A binder for this site on a Streptomyces DUF5753 domain-containing protein has to satisfy several kinds of chemistry at once. Exposed strand edges need backbone hydrogen bonds, the nonpolar side chains around them need cover from water, and the rim carries both positive and negative charges. All structures and binding outcomes described here come from computational prediction rather than measurement.

The target sequence is: MRVLVRVRVKLHVILGEAALRYPVGGAEVMREQYARIEELSDRGHIIIQVLPFRRSYRSTNDFAILDFGNELPPRVQADSPWGSVSTSDKPREVDRFKRRFDAMAASALPPEDTPDFLHRLEREL

The starting design, a minibinder of 65 residues, is: MTREEARRLLEQEAEFLAAARRRHGVTIYIAPDATDDDDYDVEDVAEVLRALARFLRGEPDRYPN

In silico complex, binder last:
């Protein structure tokens, strides 16, 4: 019997306050966008946190950590000074970014505060 | 979907999001889920990544694909 194994992952997103405030359309578009993010944040294995201005450090480059379990080595995608995305699967580098992500998540607002933050931004439109 | 196909899909979506997120401060972590009770799969995560990319570009969510 052949059975395809479902790959089960969770997603943890940290959104900077600047990303949420950047106007990519009129107020109606922004309102729809905030409502969409809140909807996504209610999904079971989706965690969305906001990192407000007062809690962020000066020099934070964006990155992505992709870990699919024991069969595939984890990888980091990070910005380079030359404008391209750099990747690494070196274990010590991946561990460094994992610790950095944990520190960012600890500084961010708790996930349960994300809806109230989005509602506040919506009222400011 | 095979594990390698799933990896390829999520890597592509993460790279697309990376191009958008440089200006706006978005950091993500995709990790294996230790619990097996949920029905979530790679496509659910891919949908979220695409929605975030559309948000960063200011595109409406009327065209989910």
């Amino acid at each position: 019997m052949r059975v395809l194994v479902r790959v089960r992952v969770k997603l943890h997103v940290i959104l900077g306050e600047a990303a949420l405030r950047y106007p990519v359309g009129g107020a109606e578009v922004m309102r729809e966008q905030y409502a969409r993010i809140e909807e996504l944040s209610d999904r079971g294995h989706i965690i969305i946190q906001v990192l407000p201005f007062r809690r962020s450090y000066r020099s934070t480059n964006d990155f992505a950590i992709l870990d699919f379990g024991n069969e595939l080595p984890p990888r980091v995608q990070a910005d380079s000074p030359w404008g391209s995305v750099s990747t690494s699967d070196k274990p010590r580098e991946v561990d460094r970014f994992k610790r950095r992500f944990d520190a960012m998540a600890a500084s961010a607002l708790p996930p349960e505060d994300t809806p109230d933050f989005l509602h506040r931004l919506e009222r400011e439109l | 979907m095979t594990r390698e196909e799933a990896r390829r899909l999520l890597e592509q979506e993460a790279e697309f999001l990376a191009a958008a997120r440089r200006r706006h401060g978005v950091t993500i972590y995709i990790a294996p889920d230790a619990t097996d009770d949920d029905d979530y799969d790679v496509e659910d995560v891919a949908e979220v990544l695409r929605a975030l990319a559309r948000f960063l570009r200011g595109e409406p969510d009327r065209y989910p694909n």

In the starting model, binder residues 28 to 32 form a strand that pairs with target H12 and K10 on one edge and target F63, I65 and D67 on the other. The binder's first helix lies against target V7 and F68, and its second covers target L11, V13 and L40. Replacements are always in the binder, and each variant is compared with the baseline, the best design up to that point.

Under R7→A, Y29→F and I30→W together, the predicted affinity moves sharply downward. Originally, binder R7 rests on target F68 and L72, Y29 on target I65, K98 and F101, and I30 on target V9 and L66. The variant cannot be placed reliably, so its contacts are unknown. Tryptophan may be too bulky for the paired strand, but no single replacement can be blamed. The starting design remains the baseline.

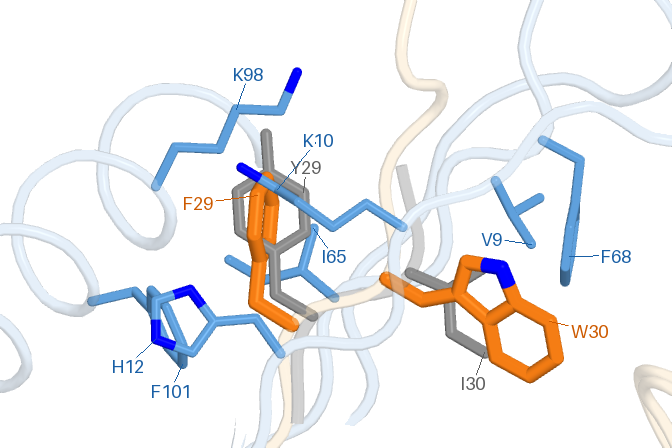
Binder I30→W and Y29→F are shown near target V9, I65, F68 and F101, with old side chains gray, new ones orange and target residues blue. Only one of the repeated predictions is pictured each time, with dashes for its possible hydrogen bonds; some don't hold up in repeat predictions, and the text doesn't count them.

If D33→R is made, predicted binding stays put. Both residues form a backbone hydrogen bond with target R8 and lie against target R8 and V9. Arginine also reaches target K10 and H45, but the added contact brings no clear benefit, perhaps because the backbone does the main work here. The replacement is not kept.

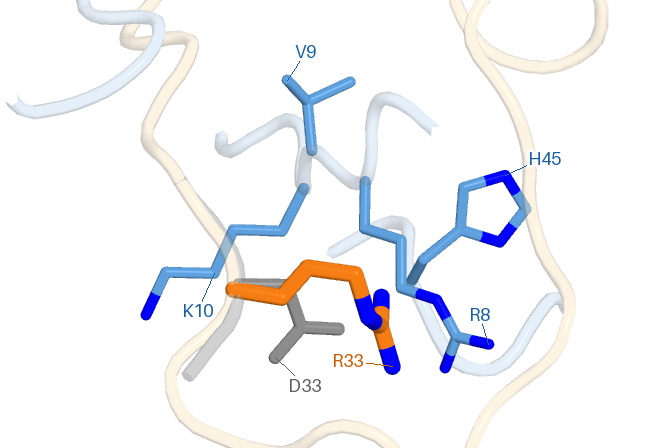
Binder D33→R is shown with target R8, V9, K10 and H45.

When D39→P is introduced, the modelled complex is essentially no different in strength. The aspartate's salt bridge with target R6 gives way to a glancing contact from proline, which suggests that this loop ion pair contributes little. The baseline stands.

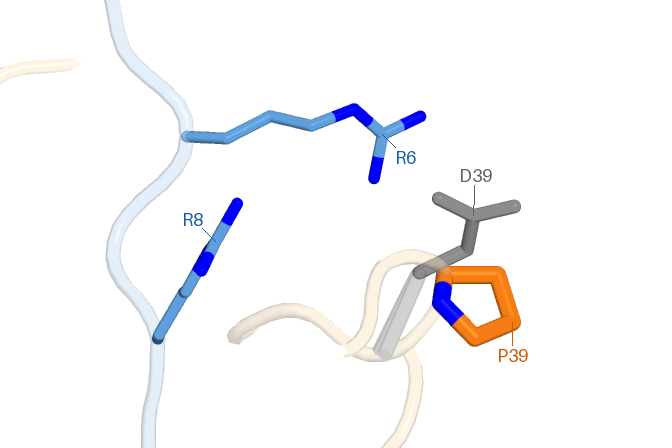
Binder D39→P appears beside target R6 and R8.

With Y40→G, the binder is predicted to hold the target more firmly. The loop tyrosine lies against target G44 and H45, whereas glycine makes no lasting contact, so the contacts do not explain the gain. Glycine may let the loop adopt a more favorable backbone shape. This variant becomes the baseline.

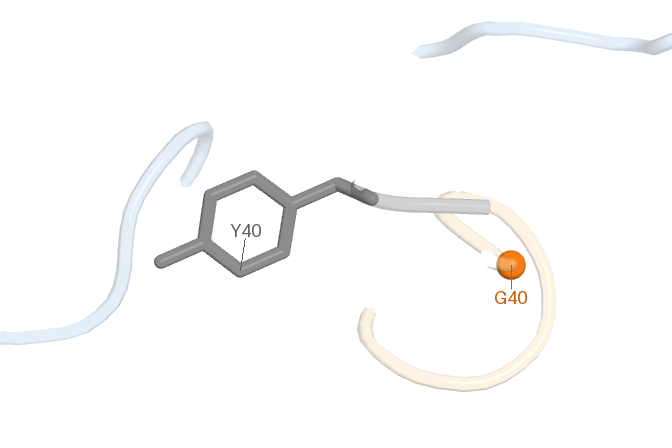
Binder Y40→G is shown with the old binder laid onto the new pose and no target residue close enough to draw.

Under E59→A, the computed affinity hardly moves. In the binder's closing loop, a backbone hydrogen bond to target Q33 disappears, and alanine only brushes target V24. The bond appears dispensable, but the replacement offers no advantage and is dropped.

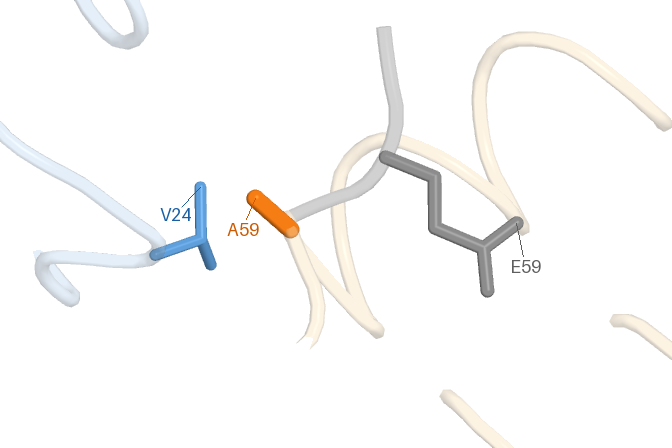
Binder E59→A is drawn near target V24.

If Y29→L is made in the strand, expected binding stays level. Leucine preserves the backbone pairing with target H12 and the packing against target I65 and F101, while giving up target K98. A nonpolar side chain seems sufficient here, without a ring or hydroxyl. The baseline keeps tyrosine.

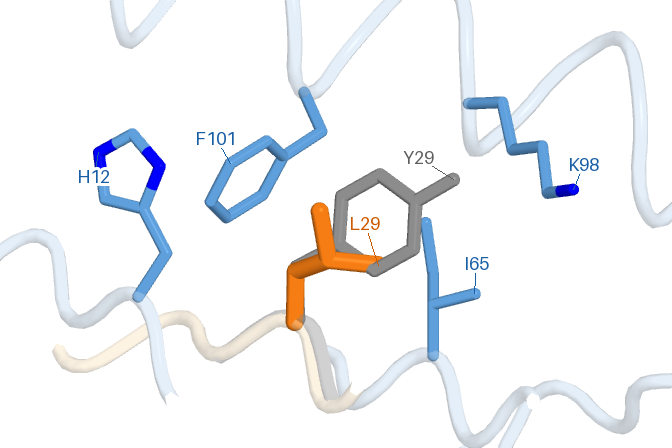
Binder Y29→L is shown among target H12, I65, K98 and F101.

When Y29→M, A31→T and D61→A are introduced together, the predicted complex is about as tight as before. Methionine covers target I65 and F101, as leucine does. Threonine keeps the backbone bond to target K10 but loses alanine's packing there. Binder A61 exchanges a salt bridge with target R36 for simple contact with target E32, Q33 and R36, and binder D36 loses its ion pair with target R8. These effects may be small or may cancel, and none of the replacements is adopted.

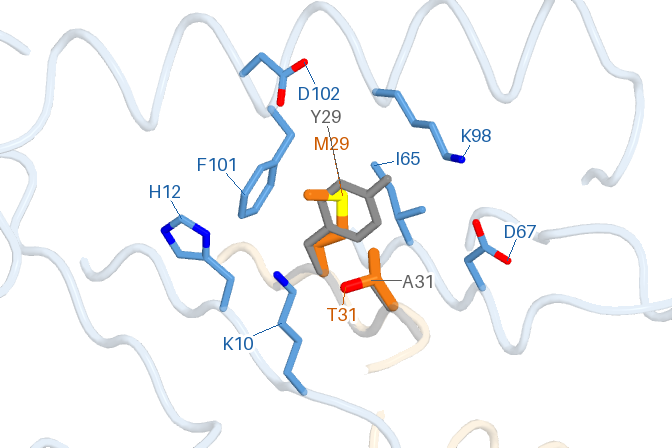
Binder Y29→M and A31→T are shown with target K10, H12, I65, D67 and F101.

With L49→A, the binder is expected to hold the target far less firmly. Leucine in the second helix sits against target L11, which alanine scarcely reaches. Binder I28 also loses contact with target L11, and binder R21 loses its salt bridge with target D62. Shortening the side chain probably leaves a gap in a hydrophobic cluster shared by the two proteins. Leucine stays.

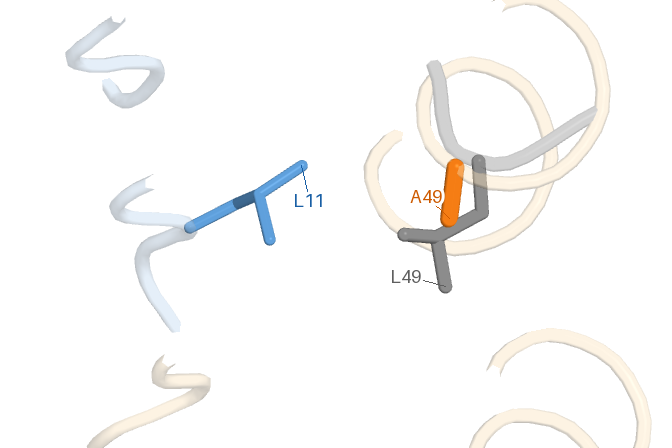
Binder L49→A is drawn next to target L11.

Under H24→N, D37→E and A51→G, the modelled affinity moves downward. Asparagine settles against target A19, which the baseline histidine only grazes. However, binder E37 lacks the aspartate's backbone hydrogen bond to target R8, binder D36 loses its salt bridge with the same arginine, and G51 gives up faint contacts with target R36 and L40. Glycine may also destabilize the second helix. The causes cannot be separated, and the variant is set aside.

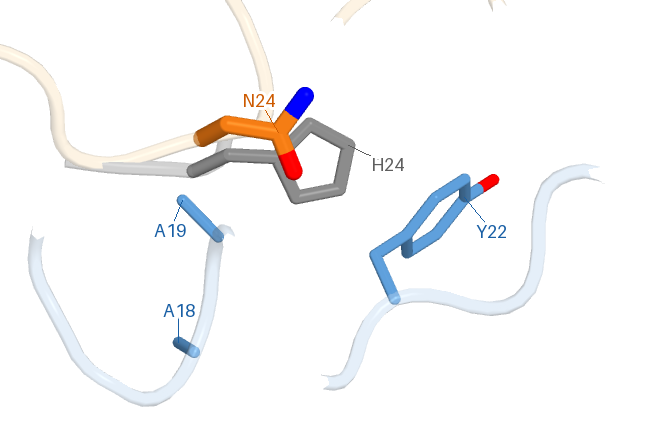
Binder H24→N is shown with target A18, A19 and Y22.

If H24→L, I28→V and Y29→M are made together, predicted binding goes up. In place of histidine's marginal contacts, leucine lies against target A19 and Y22 and forms a backbone bond with that alanine. Valine retains the strand pairing and contact with target V13 and A64, though not L11, and methionine retains target I65 and F101, though not K98. Better nonpolar cover from binder L24 is a plausible contributor, but it is not tested alone. All three replacements enter the baseline.

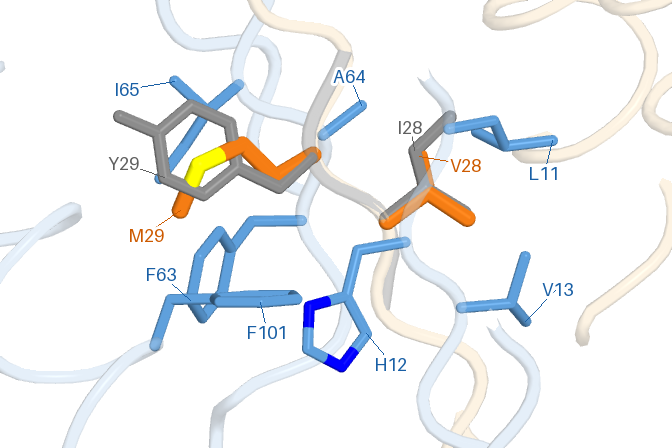
Binder I28→V and Y29→M appear among target L11, V13, A64, I65 and F101.

When L10→V, L24→Y and M29→Q are introduced, the computed complex is much weaker. Each position keeps its partners: target F68 for V10, target A19 and Y22 for Y24, and target H12, I65 and F101 for Q29. The local contacts therefore say little, although the first helix loses interactions with target Q77, V85 and D62. A polar amide on a nonpolar patch could be costly, as could valine's poor fit to a helix. The baseline is unchanged.

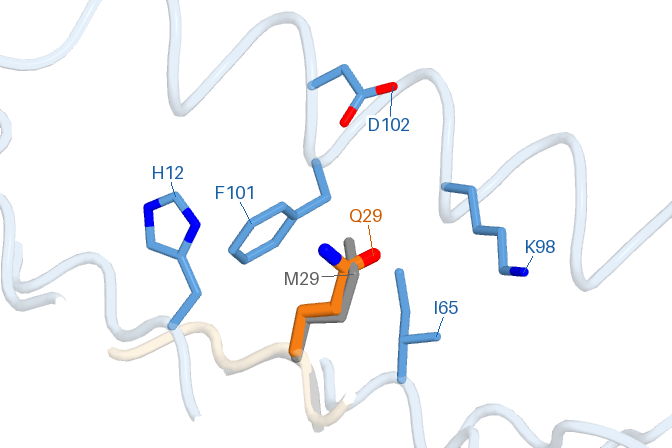
Binder M29→Q is shown with target H12, I65, K98, F101 and D102.

With A31→T alone, the binder is predicted to hold the target about as firmly. The backbone bond to target K10 again survives while packing on that lysine is lost, and binder I30 gains contact with target L11. The strand seems to accommodate a branched side chain in this setting, without benefit, so alanine stays.

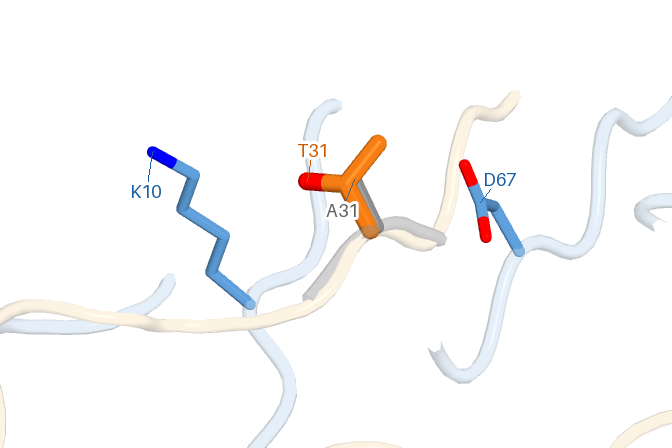
Binder A31→T is drawn with target K10 and D67.

Under T27→P, the expected affinity moves upward. At the entrance to the strand, proline preserves the backbone bond with target I14 and the contacts with target F63, F101 and M104, and adds packing against I14 itself. Its nonpolar ring probably suits this pocket better than a hydroxyl does, and it may hold the backbone ready for pairing. Although binder R21 and L24 lose hydrogen bonds to target D62 and A19, respectively, the variant becomes the baseline.

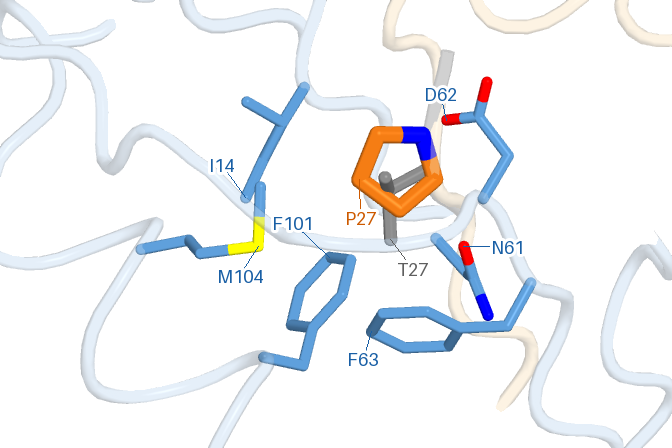
Binder T27→P is shown among target I14, F63, F101 and M104.

If A18→L is made in the first helix, modelled binding falls steeply. Alanine only skims target D79 and V85, whereas leucine presses on target D62, F63, Q77 and V85. Meanwhile, binder R21 loses its packing against target D62 and F63, and binder G25 its backbone bond with target G16. The larger side chain appears to act as a wedge that displaces its neighbors, and it is not kept.

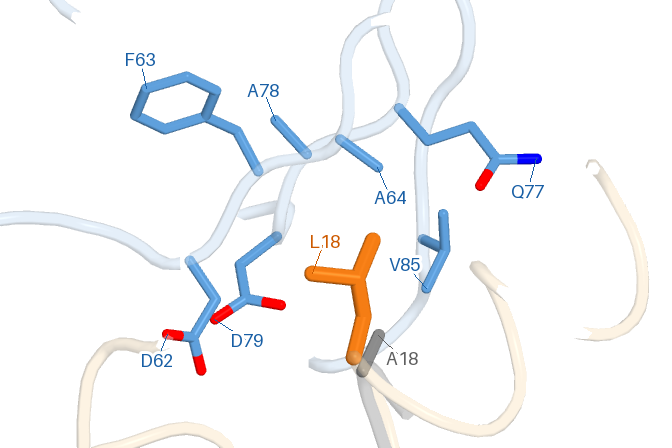
Binder A18→L appears with target D62, F63, Q77, D79 and V85.

When R7→Q is introduced, the predicted complex is weaker. Arginine in the first helix lies along target F68, L72 and R75, despite sharing a positive charge with R75. Glutamine removes that repulsion and bonds to target N70, but retains only the packing on F68, and binder E11 loses its hydrogen bond to target Q77. Arginine's long side chain may gain more from packing than its charge costs. The baseline keeps it.

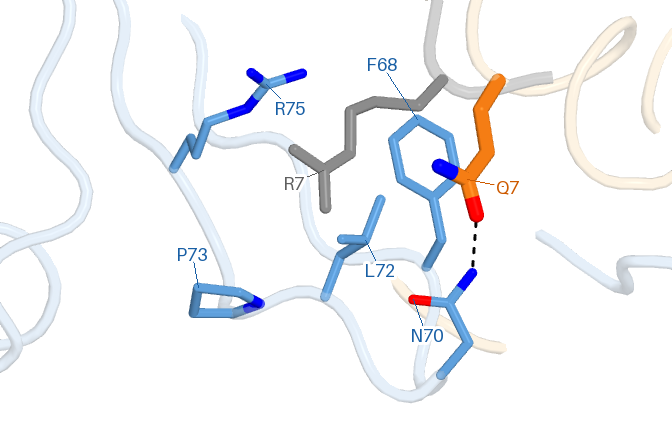
Binder R7→Q is shown with target F68, N70, L72, P73 and R75.

With A31→T, now on the baseline containing P27, the binder is computed to hold the target far less firmly. As before, threonine keeps the backbone bond to target K10 and loses the packing. Farther away, binder F55 loses contact with target A19, and binder R54 approaches the like charge of target R36. These shifts do not clearly account for so large a loss. Proline may leave the strand less able to adjust to threonine, though this is conjecture. Alanine is retained.

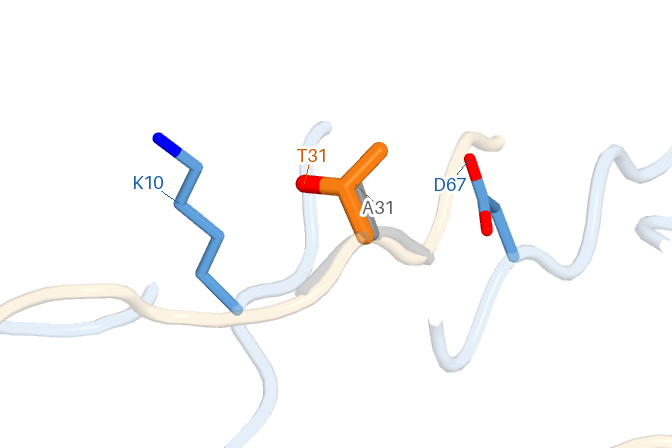
Binder A31→T is shown beside target K10 and D67.

The best design overall carries H24→L, T27→P, I28→V, Y29→M and Y40→G. It is predicted to bind far better than the starting design, and its interface is modelled with confidence.

Its sequence is: MTREEARRLLEQEAEFLAAARRRLGVPVMIAPDATDDDDGDVEDVAEVLRALARFLRGEPDRYPN

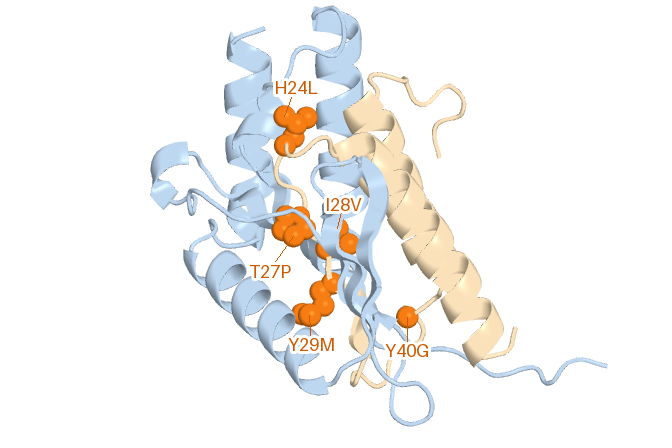
The whole final complex is shown with the target pale blue, the binder pale orange and the side chains that differ from the start as orange spheres.

Against this target, the predictions favor a binder whose residues 27 to 33 pair through their backbone with the target's strand edges and present mostly nonpolar side chains. Binder position 27 favors proline against target I14, F63, F101 and M104. Position 28 accepts valine or isoleucine, position 29 accepts methionine, leucine or tyrosine over target I65 and F101, and isoleucine at 30 and alanine at 31 are the safest choices. Around the strand, the predictions favor leucine at binder position 49 to reach target L11, arginine at 7 along target F68 and L72, a small residue at 18 and glycine at 40. Leucine at 24 is supported only in combination.

The same predictions argue against adding bulk at binder position 18, shortening the side chain at 49 or 7, and combining T31 with P27. Binder W30, Q29 and G51 are suspect, although each appears only alongside other replacements. The loop charges at binder positions 33, 39 and 59 seem to matter little, and new contacts are best avoided when they come at the expense of backbone pairing and the packing around it.